The target is a Rap1a immunity protein domain-containing protein from Alphaproteobacteria: MRKTLIFTLAAMGLATVAAADSHMASGYSAKDLLQPCFDADNDARDGIFAEIECEQYMLGFVGALKAAGAMDGICLPEQNVADEVRWSYMRWIHESYTARTKLAAEDAVFGSLKDNFGCSN

The starting design is a 78-residue minibinder: DKKLEKIYKKFEKLSEKISKLDPNSEEYDEDMEKLDKIGFELADRAKKVGAIEEIIKRGKKIKGGPRAVYIQIMRKAN

Here is the predicted structure of the unmutated complex.
């Protein structure tokens, strides 16, 4: 009975900790985003869907940063923004694959933008 | 260039190995990190000897999953 109660409290505590850390378990990771960005260069018809998935994520993310006033120091190209951000993201991830694939997708994209599209003031 | 050919063959062999691995496995991630290092070395050498476009054309014929990794690394080197 005492061991069962202790085990029950530990299980409840473990569940609480897991819920607090659910970002790691339930978040859209940099690795999750990487797959459609890779597949966009596939010559098969599935490459078209992957291109849309990757580039719409990138355009949506940039739009949200602009709306939130969080573009300080980031200077994107005037043309082909989604494609340029996609290539920069893929290269950025592969500069440190095991570390960078563990990031949340939004943190990875933001990091790649800051590193690759820094303004030259 | 013989050095460029050696690097390319090493890249191609590891790329083929990775294409047979479970993408969710630890071995896939470890080998992908190794492939990245070889890919950047390949791009650096190809740039130095003026062979970037040749190596891109060859790399598009690599079978399996890491082809896109290769293309994005090589395109940025150019």
């Amino acid at each position: 009975m005492r061991k069962t109660l202790i085990f029950t409290l530990a299980a409840m505590g473990l569940a609480t900790v897991a819920a607090a850390d659910s970002h790691m378990a339930s978040g859209y990771s940099a690795k999750d985003l990487l797959q459609p960005c890779f597949d966009a260069d596939n010559d098969a018809r599935d490459g078209i869907f992957a291109e849309i998935e990757c580039e719409q994520y990138m355009l949506g993310f940039v739009g949200a940063l602009k709306a939130a006033g969080a573009m300080d120091g980031i200077c994107l190209p005037e043309q082909n923004v989604a494609d340029e951000v996609r290539w920069s993201y893929m290269r950025w991830i592969h500069e440190s694959y095991t570390a960078r694939t563990k990031l949340a997708a939004e943190d990875a994209v933001f990091g790649s933008l800051k590193d690759n599209f820094g303004c030259s003031n | 260039d013989k050095k460029l050919e050696k690097i390319y063959k090493k890249f191609e062999k590891l790329s083929e190995k990775i294409s047979k691995l479970d993408p969710n496995s630890e071995e896939y991630d470890e080998d992908m990190e190794k492939l990245d290092k070889i890919g950047f070395e390949l791009a650096d050498r190809a740039k130095k000897v003026g062979a970037i476009e040749e190596i891109i054309k060859r790399g598009k014929k690599i079978k399996g999953g890491p082809r896109a990794v290769y293309i994005q690394i090589m395109r940025k080197a150019n």

The site is mostly helical, mixing the target's aromatic F38, W87, H94 and Y97 with polar residues such as K31, R91, E95 and T98. The binder approaches mainly with helices 2 and 4. All structures and binding outcomes here are computer predictions, not measurements. Each trial makes replacements in the best design so far, called the parent sequence.

## Trial 1: Two loop and helix positions

What do P23K and R67V do to the starting design?

Result: The pair is predicted to be helpful and enters the parent sequence. Position 23 keeps its backbone hydrogen bond to target K31, and position 67 has no steady contact before or after. Binder P66 takes over from A68 against target F38, while V69 leaves target H94. These shifts don't clearly explain the gain.

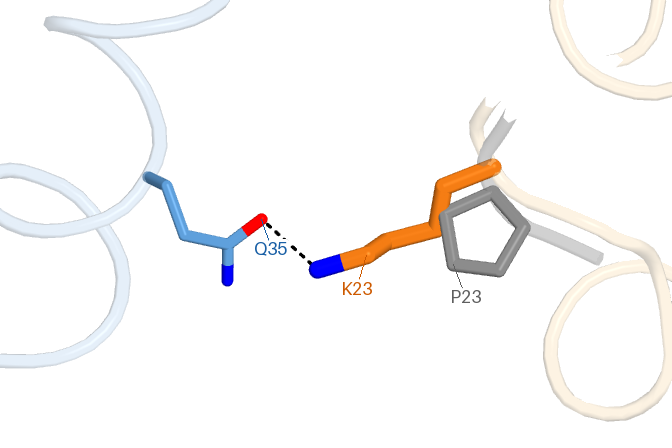
P23K near target Q35, with the old side chain gray, the new one orange and target residues blue. Dashes in these pictures mark polar contacts in a single prediction; a bond that most other predictions lack is treated as absent in the text.

## Trial 2: Adding rings

How does the binder take D36Y with G65H?

Result: It is a far poorer predicted binder, and the model cannot place it reliably. Loop residue G65 had no steady contact, but D36, in helix 2, hydrogen-bonded to target H94. A bulky tyrosine may be unable to reproduce that short-range interaction.

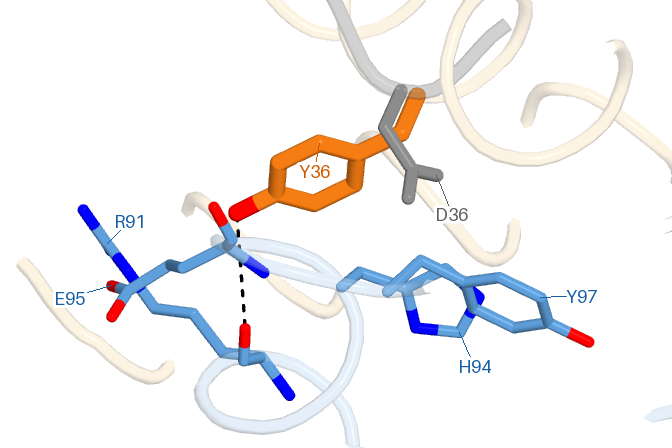
D36Y with target R91, H94, E95 and Y97.

## Trial 3: Neighbors in helix 2

What happens with M32L and E33N?

Result: A large predicted loss, with no dependable binding arrangement. M32 lay against target H94 and Y97, while E33 hydrogen-bonded to the side chain and backbone of target T98. Leucine branches where methionine is slender, and asparagine is shorter than glutamate, so either could spoil the fit.

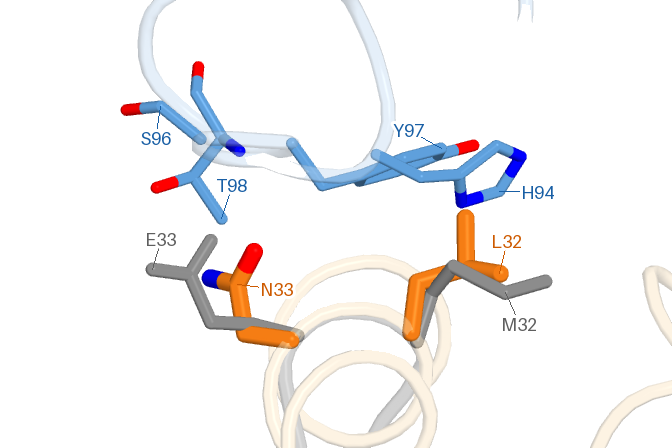
M32L and E33N overlaid on the parent's pose, with target H94, S96, Y97 and T98.

## Trial 4: Flexible side chains

What about N24Q together with F40M?

Result: The variant scores below the parent sequence. Loop position 24 only grazes target K31 either way. In helix 2, F40 rested on target H94 and E95, whereas methionine just brushes H94, suggesting that the broad ring fills this space better.

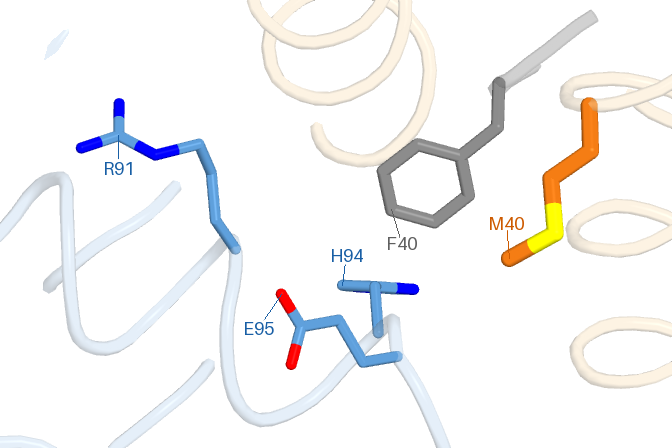
F40M with target R91, H94 and E95.

## Trial 5: Polar side chains

How do M32Q and G65K fare?

Result: Together they are predicted to be harmful. Q32 keeps methionine's contact with target Y97 but loses H94, and K65 reaches target F38. Polar groups may be a poor match for these aromatic surfaces.

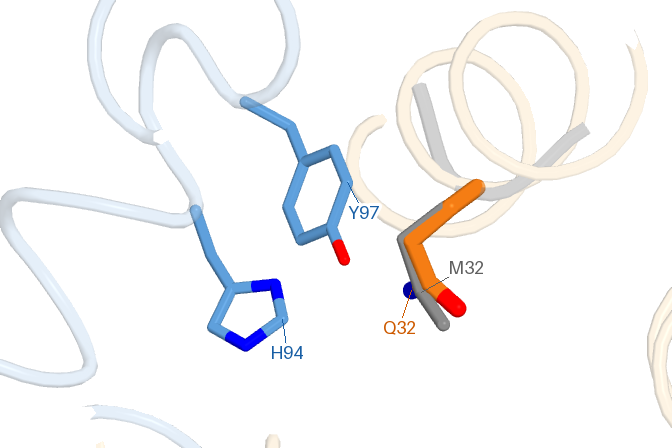
M32Q with target H94 and Y97.

## Trial 6: Charge and branching

What follows from K23E and Q72V?

Result: The design is predicted to bind far more weakly. The backbone bond from position 23 to target K31 survives, and V72, in helix 4, keeps target W87 and adds M90. Binder A68, V69 and R75 gain contacts, while F40 leaves target H94 and P66 leaves F38. This reshuffling offers no clear reason for so large a loss.

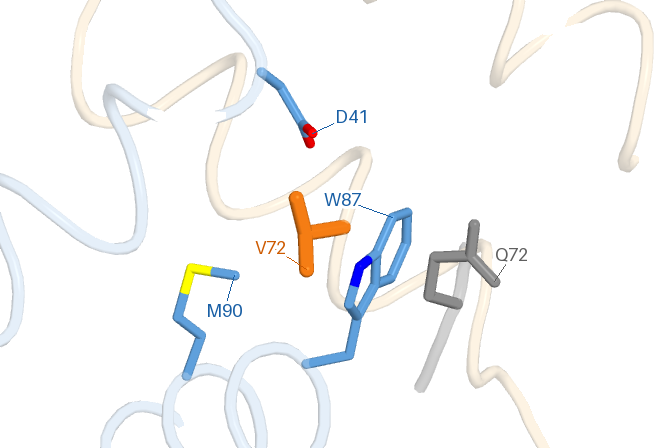
Q72V with target D41, W87 and M90, the old binder overlaid on the new pose.

## Trial 7: One larger, one smaller

How does M32F combine with I73A?

Result: The combination scores far below the parent sequence, and its position on the target is uncertain. Phenylalanine may crowd target H94 and Y97, where M32 sat. In helix 4, alanine probably cannot reach target R91 as I73 did.

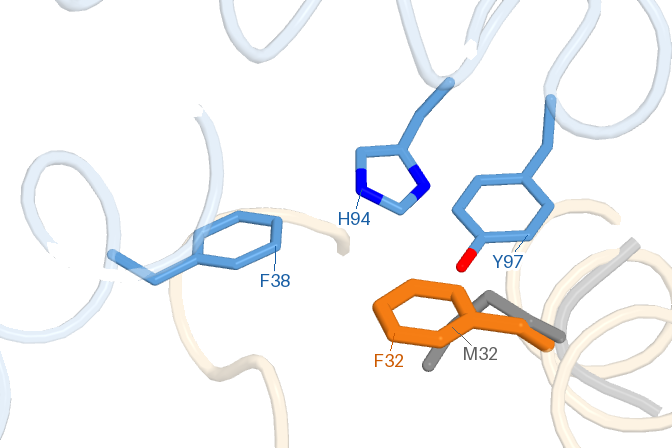
M32F with target F38, H94 and Y97.

## Trial 8: The aspartates of helix 2

What is the effect of D29N and D36S?

Result: The pair is predicted to be very harmful, leaving no trustworthy model of the complex. D29 formed a salt bridge with target K31 and touched Y97, and neutral asparagine cannot supply that charge pairing. Serine may also be too short to replace D36's hydrogen bond to target H94.

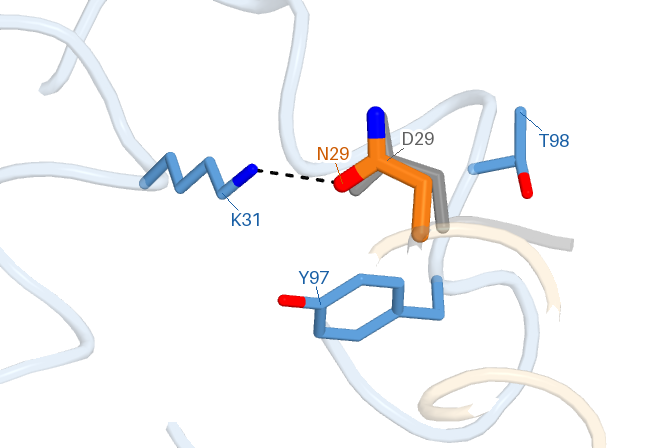
D29N with target K31, Y97 and T98.

## Trial 9: Two arginines

Where do E33R and K76R lead?

Result: To a large predicted loss, without a reliable placement. Arginine at 33 swaps the hydrogen-bond acceptor facing target T98 for a long, positive donor. K76R keeps its charge but enlarges a helix 4 side chain that lay against target W87. Either could contribute.

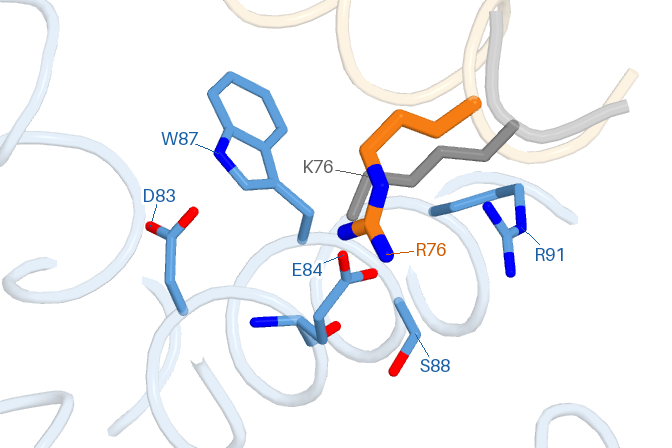
K76R overlaid on the parent's pose, with target D83, E84, W87, S88 and R91.

## Trial 10: Arginines in both helices

What do Y28R and Q72R bring?

Result: The variant is a much poorer predicted binder. R72 stays on target W87 and gains a salt bridge to D41. But where Y28 skimmed target K31 and Y97, R28 puts a positive charge near the positive K31. Repulsion may outweigh the new bridge.

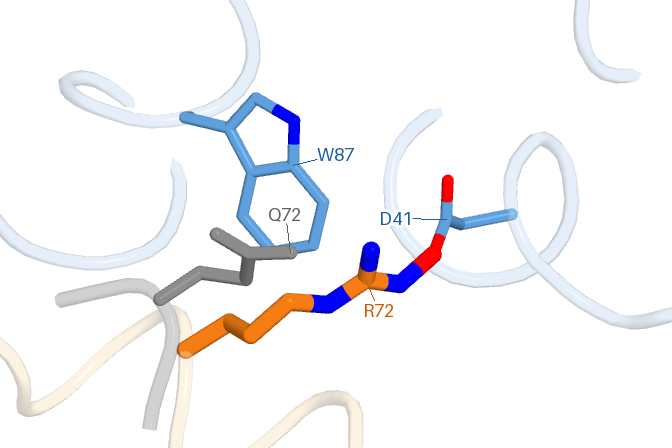
Q72R with target D41 and W87.

## Trial 11: Length and polarity

How do E33D and I73Q affect the design?

Result: It is predicted to bind more weakly. D33 still hydrogen-bonds to target T98 but loses the backbone bond and the packing, plausibly because it is a carbon shorter. Q73 keeps isoleucine's contact with target R91, while binder D29 slips off target Y97.

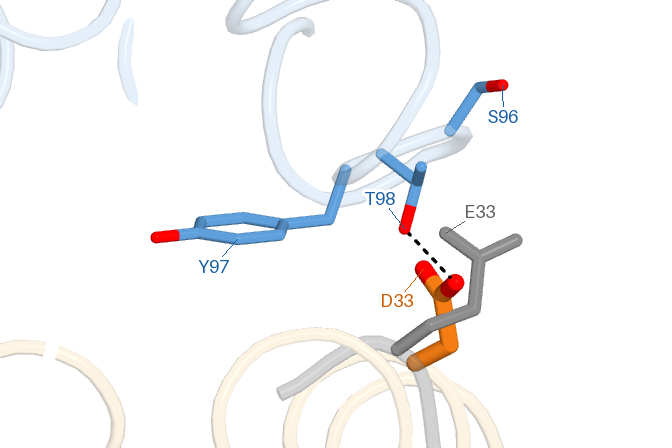
E33D with target S96, Y97 and T98.

## Trial 12: Moving an acid

What comes of D36Q with V69E?

Result: The variant scores far below the parent sequence and has no convincing docked structure. V69, in helix 4, sat against target F38 and W87, where burying a glutamate is likely costly. Q36 also changes the reach and charge of the residue that bonded to target H94.

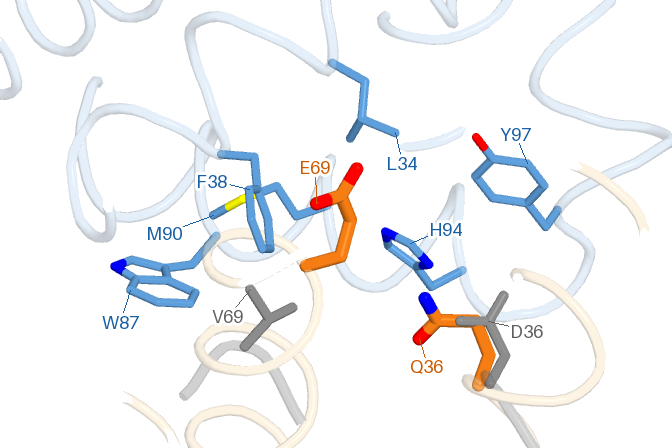
V69E and D36Q overlaid on the parent's pose, with target L34, F38, W87, M90, H94 and Y97.

## Trial 13: At the margins

What happens with Y28I and A68S?

Result: They bring a large predicted loss, and the binder's placement becomes uncertain. Y28 made only glancing contact with target K31 and Y97, and A68, in helix 4, had no steady partner. The contacts don't explain this, though the binder's own fold could be affected.

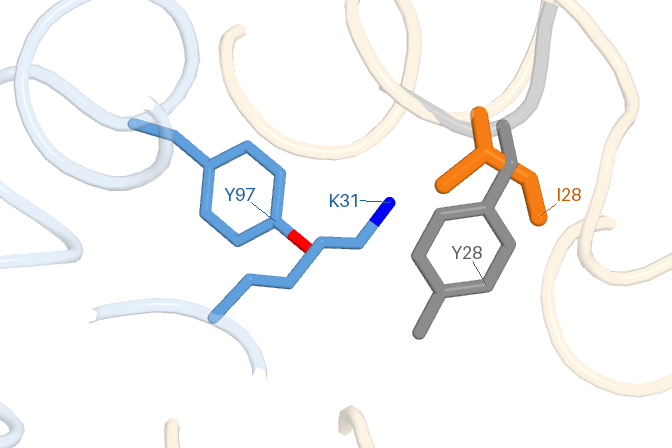
Y28I overlaid on the parent's pose, with target K31 and Y97.

## Trial 14: Two phenylalanines

How does the design respond to G65F and V69F?

Result: It is predicted to bind far more tightly, and both replacements join the parent sequence. Where glycine had no steady contact, F65 lies against target F38 and H94. F69 keeps F38 and trades valine's W87 contact for M90 and H94. Binder M32 leaves target H94 and F40 leaves E95, but the rings probably more than compensate by covering a largely nonpolar patch. Their separate contributions are unknown.

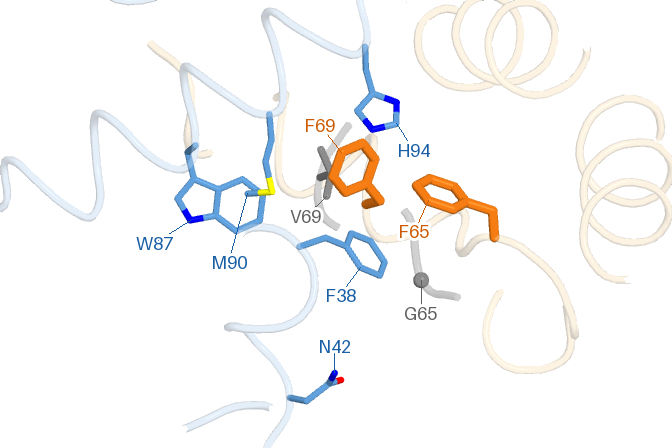
G65F and V69F with target F38, N42, W87, M90 and H94.

## Trial 15: Around the start of helix 4

What do P66E and F69I change?

Result: The variant scores far below the new parent sequence. E66 hardly meets target F38, which proline rested against, and I69 keeps F38 but loses M90 and H94. Binder F65 also leaves H94, although M32 returns to it. Isoleucine seems too small to span the patch, and losing proline may loosen the loop.

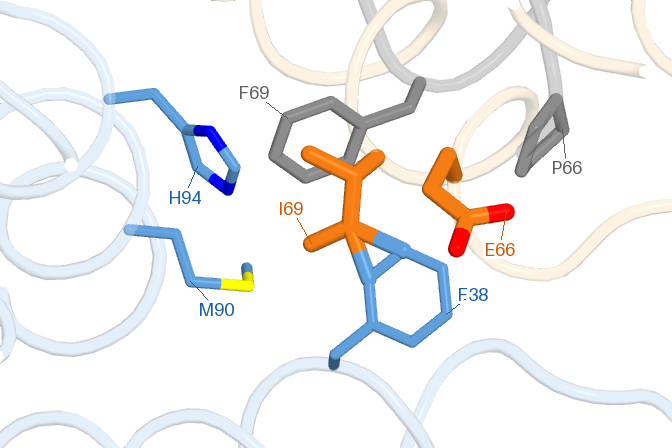
F69I and P66E with target F38, M90 and H94.

## Trial 16: Two hydroxyl groups

What about N24Y with F69T?

Result: This pair is predicted to be very harmful. Y24 settles against target K31 and hydrogen-bonds to target D32, and binder M32, F40 and Y70 pick up contacts. Yet T69 touches target F38 and W87 without reaching M90 or H94, and binder F65 again loses H94. The ring at 69 may help seat its neighbor.

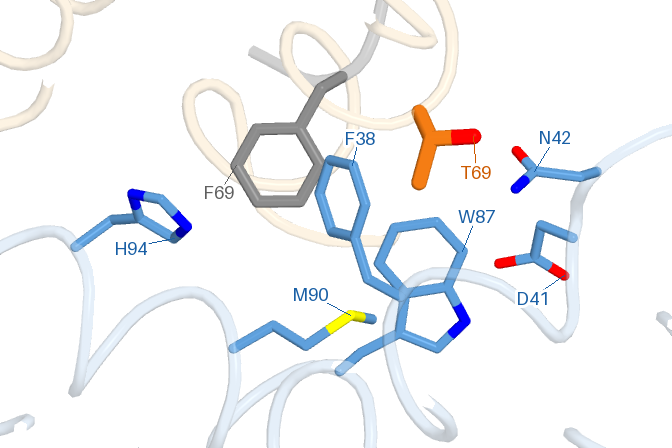
F69T with target F38, D41, N42, W87, M90 and H94.

## The final design

The best design comes from trial 14 and carries P23K, G65F, R67V and V69F. It has a confidently modelled interface and is a far better predicted binder than the start: DKKLEKIYKKFEKLSEKISKLDKNSEEYDEDMEKLDKIGFELADRAKKVGAIEEIIKRGKKIKGFPVAFYIQIMRKAN

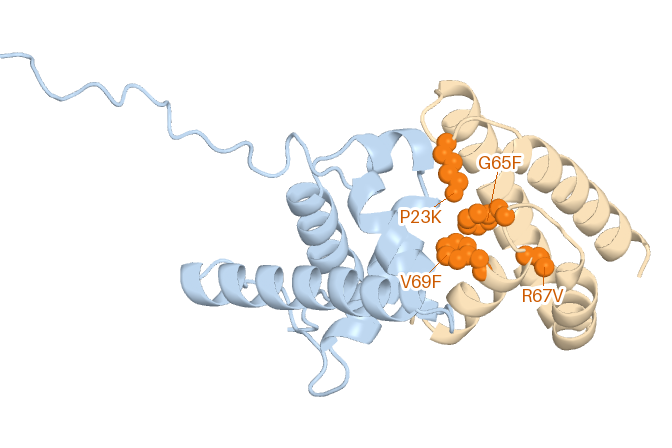
The final complex, with the target pale blue, the binder pale orange and side chains that differ from the start as orange spheres.

## What this target wants

Because replacements came in pairs, preferences at single positions are inferences. The predictions favor aromatic rings at binder positions 65 and 69, covering target F38, M90 and H94, with P66 alongside. Binder Q72, I73, K76 and A77 extend the packing over target W87 and R91.

In helix 2, they favor acids of the right length: D29 for target K31, E33 for T98 and D36 for H94. Beside these, a slender M32 rests on target Y97 and an aromatic F40 on H94. Position 23 bonds to target K31 through its backbone, whichever side chain is tried.

The predictions argue against shortening or neutralizing those acids, placing arginine at 28 near target K31, and putting small or charged side chains at 69. They also caution that a new salt bridge or hydrogen bond can accompany a large predicted loss when the rest of the fit changes.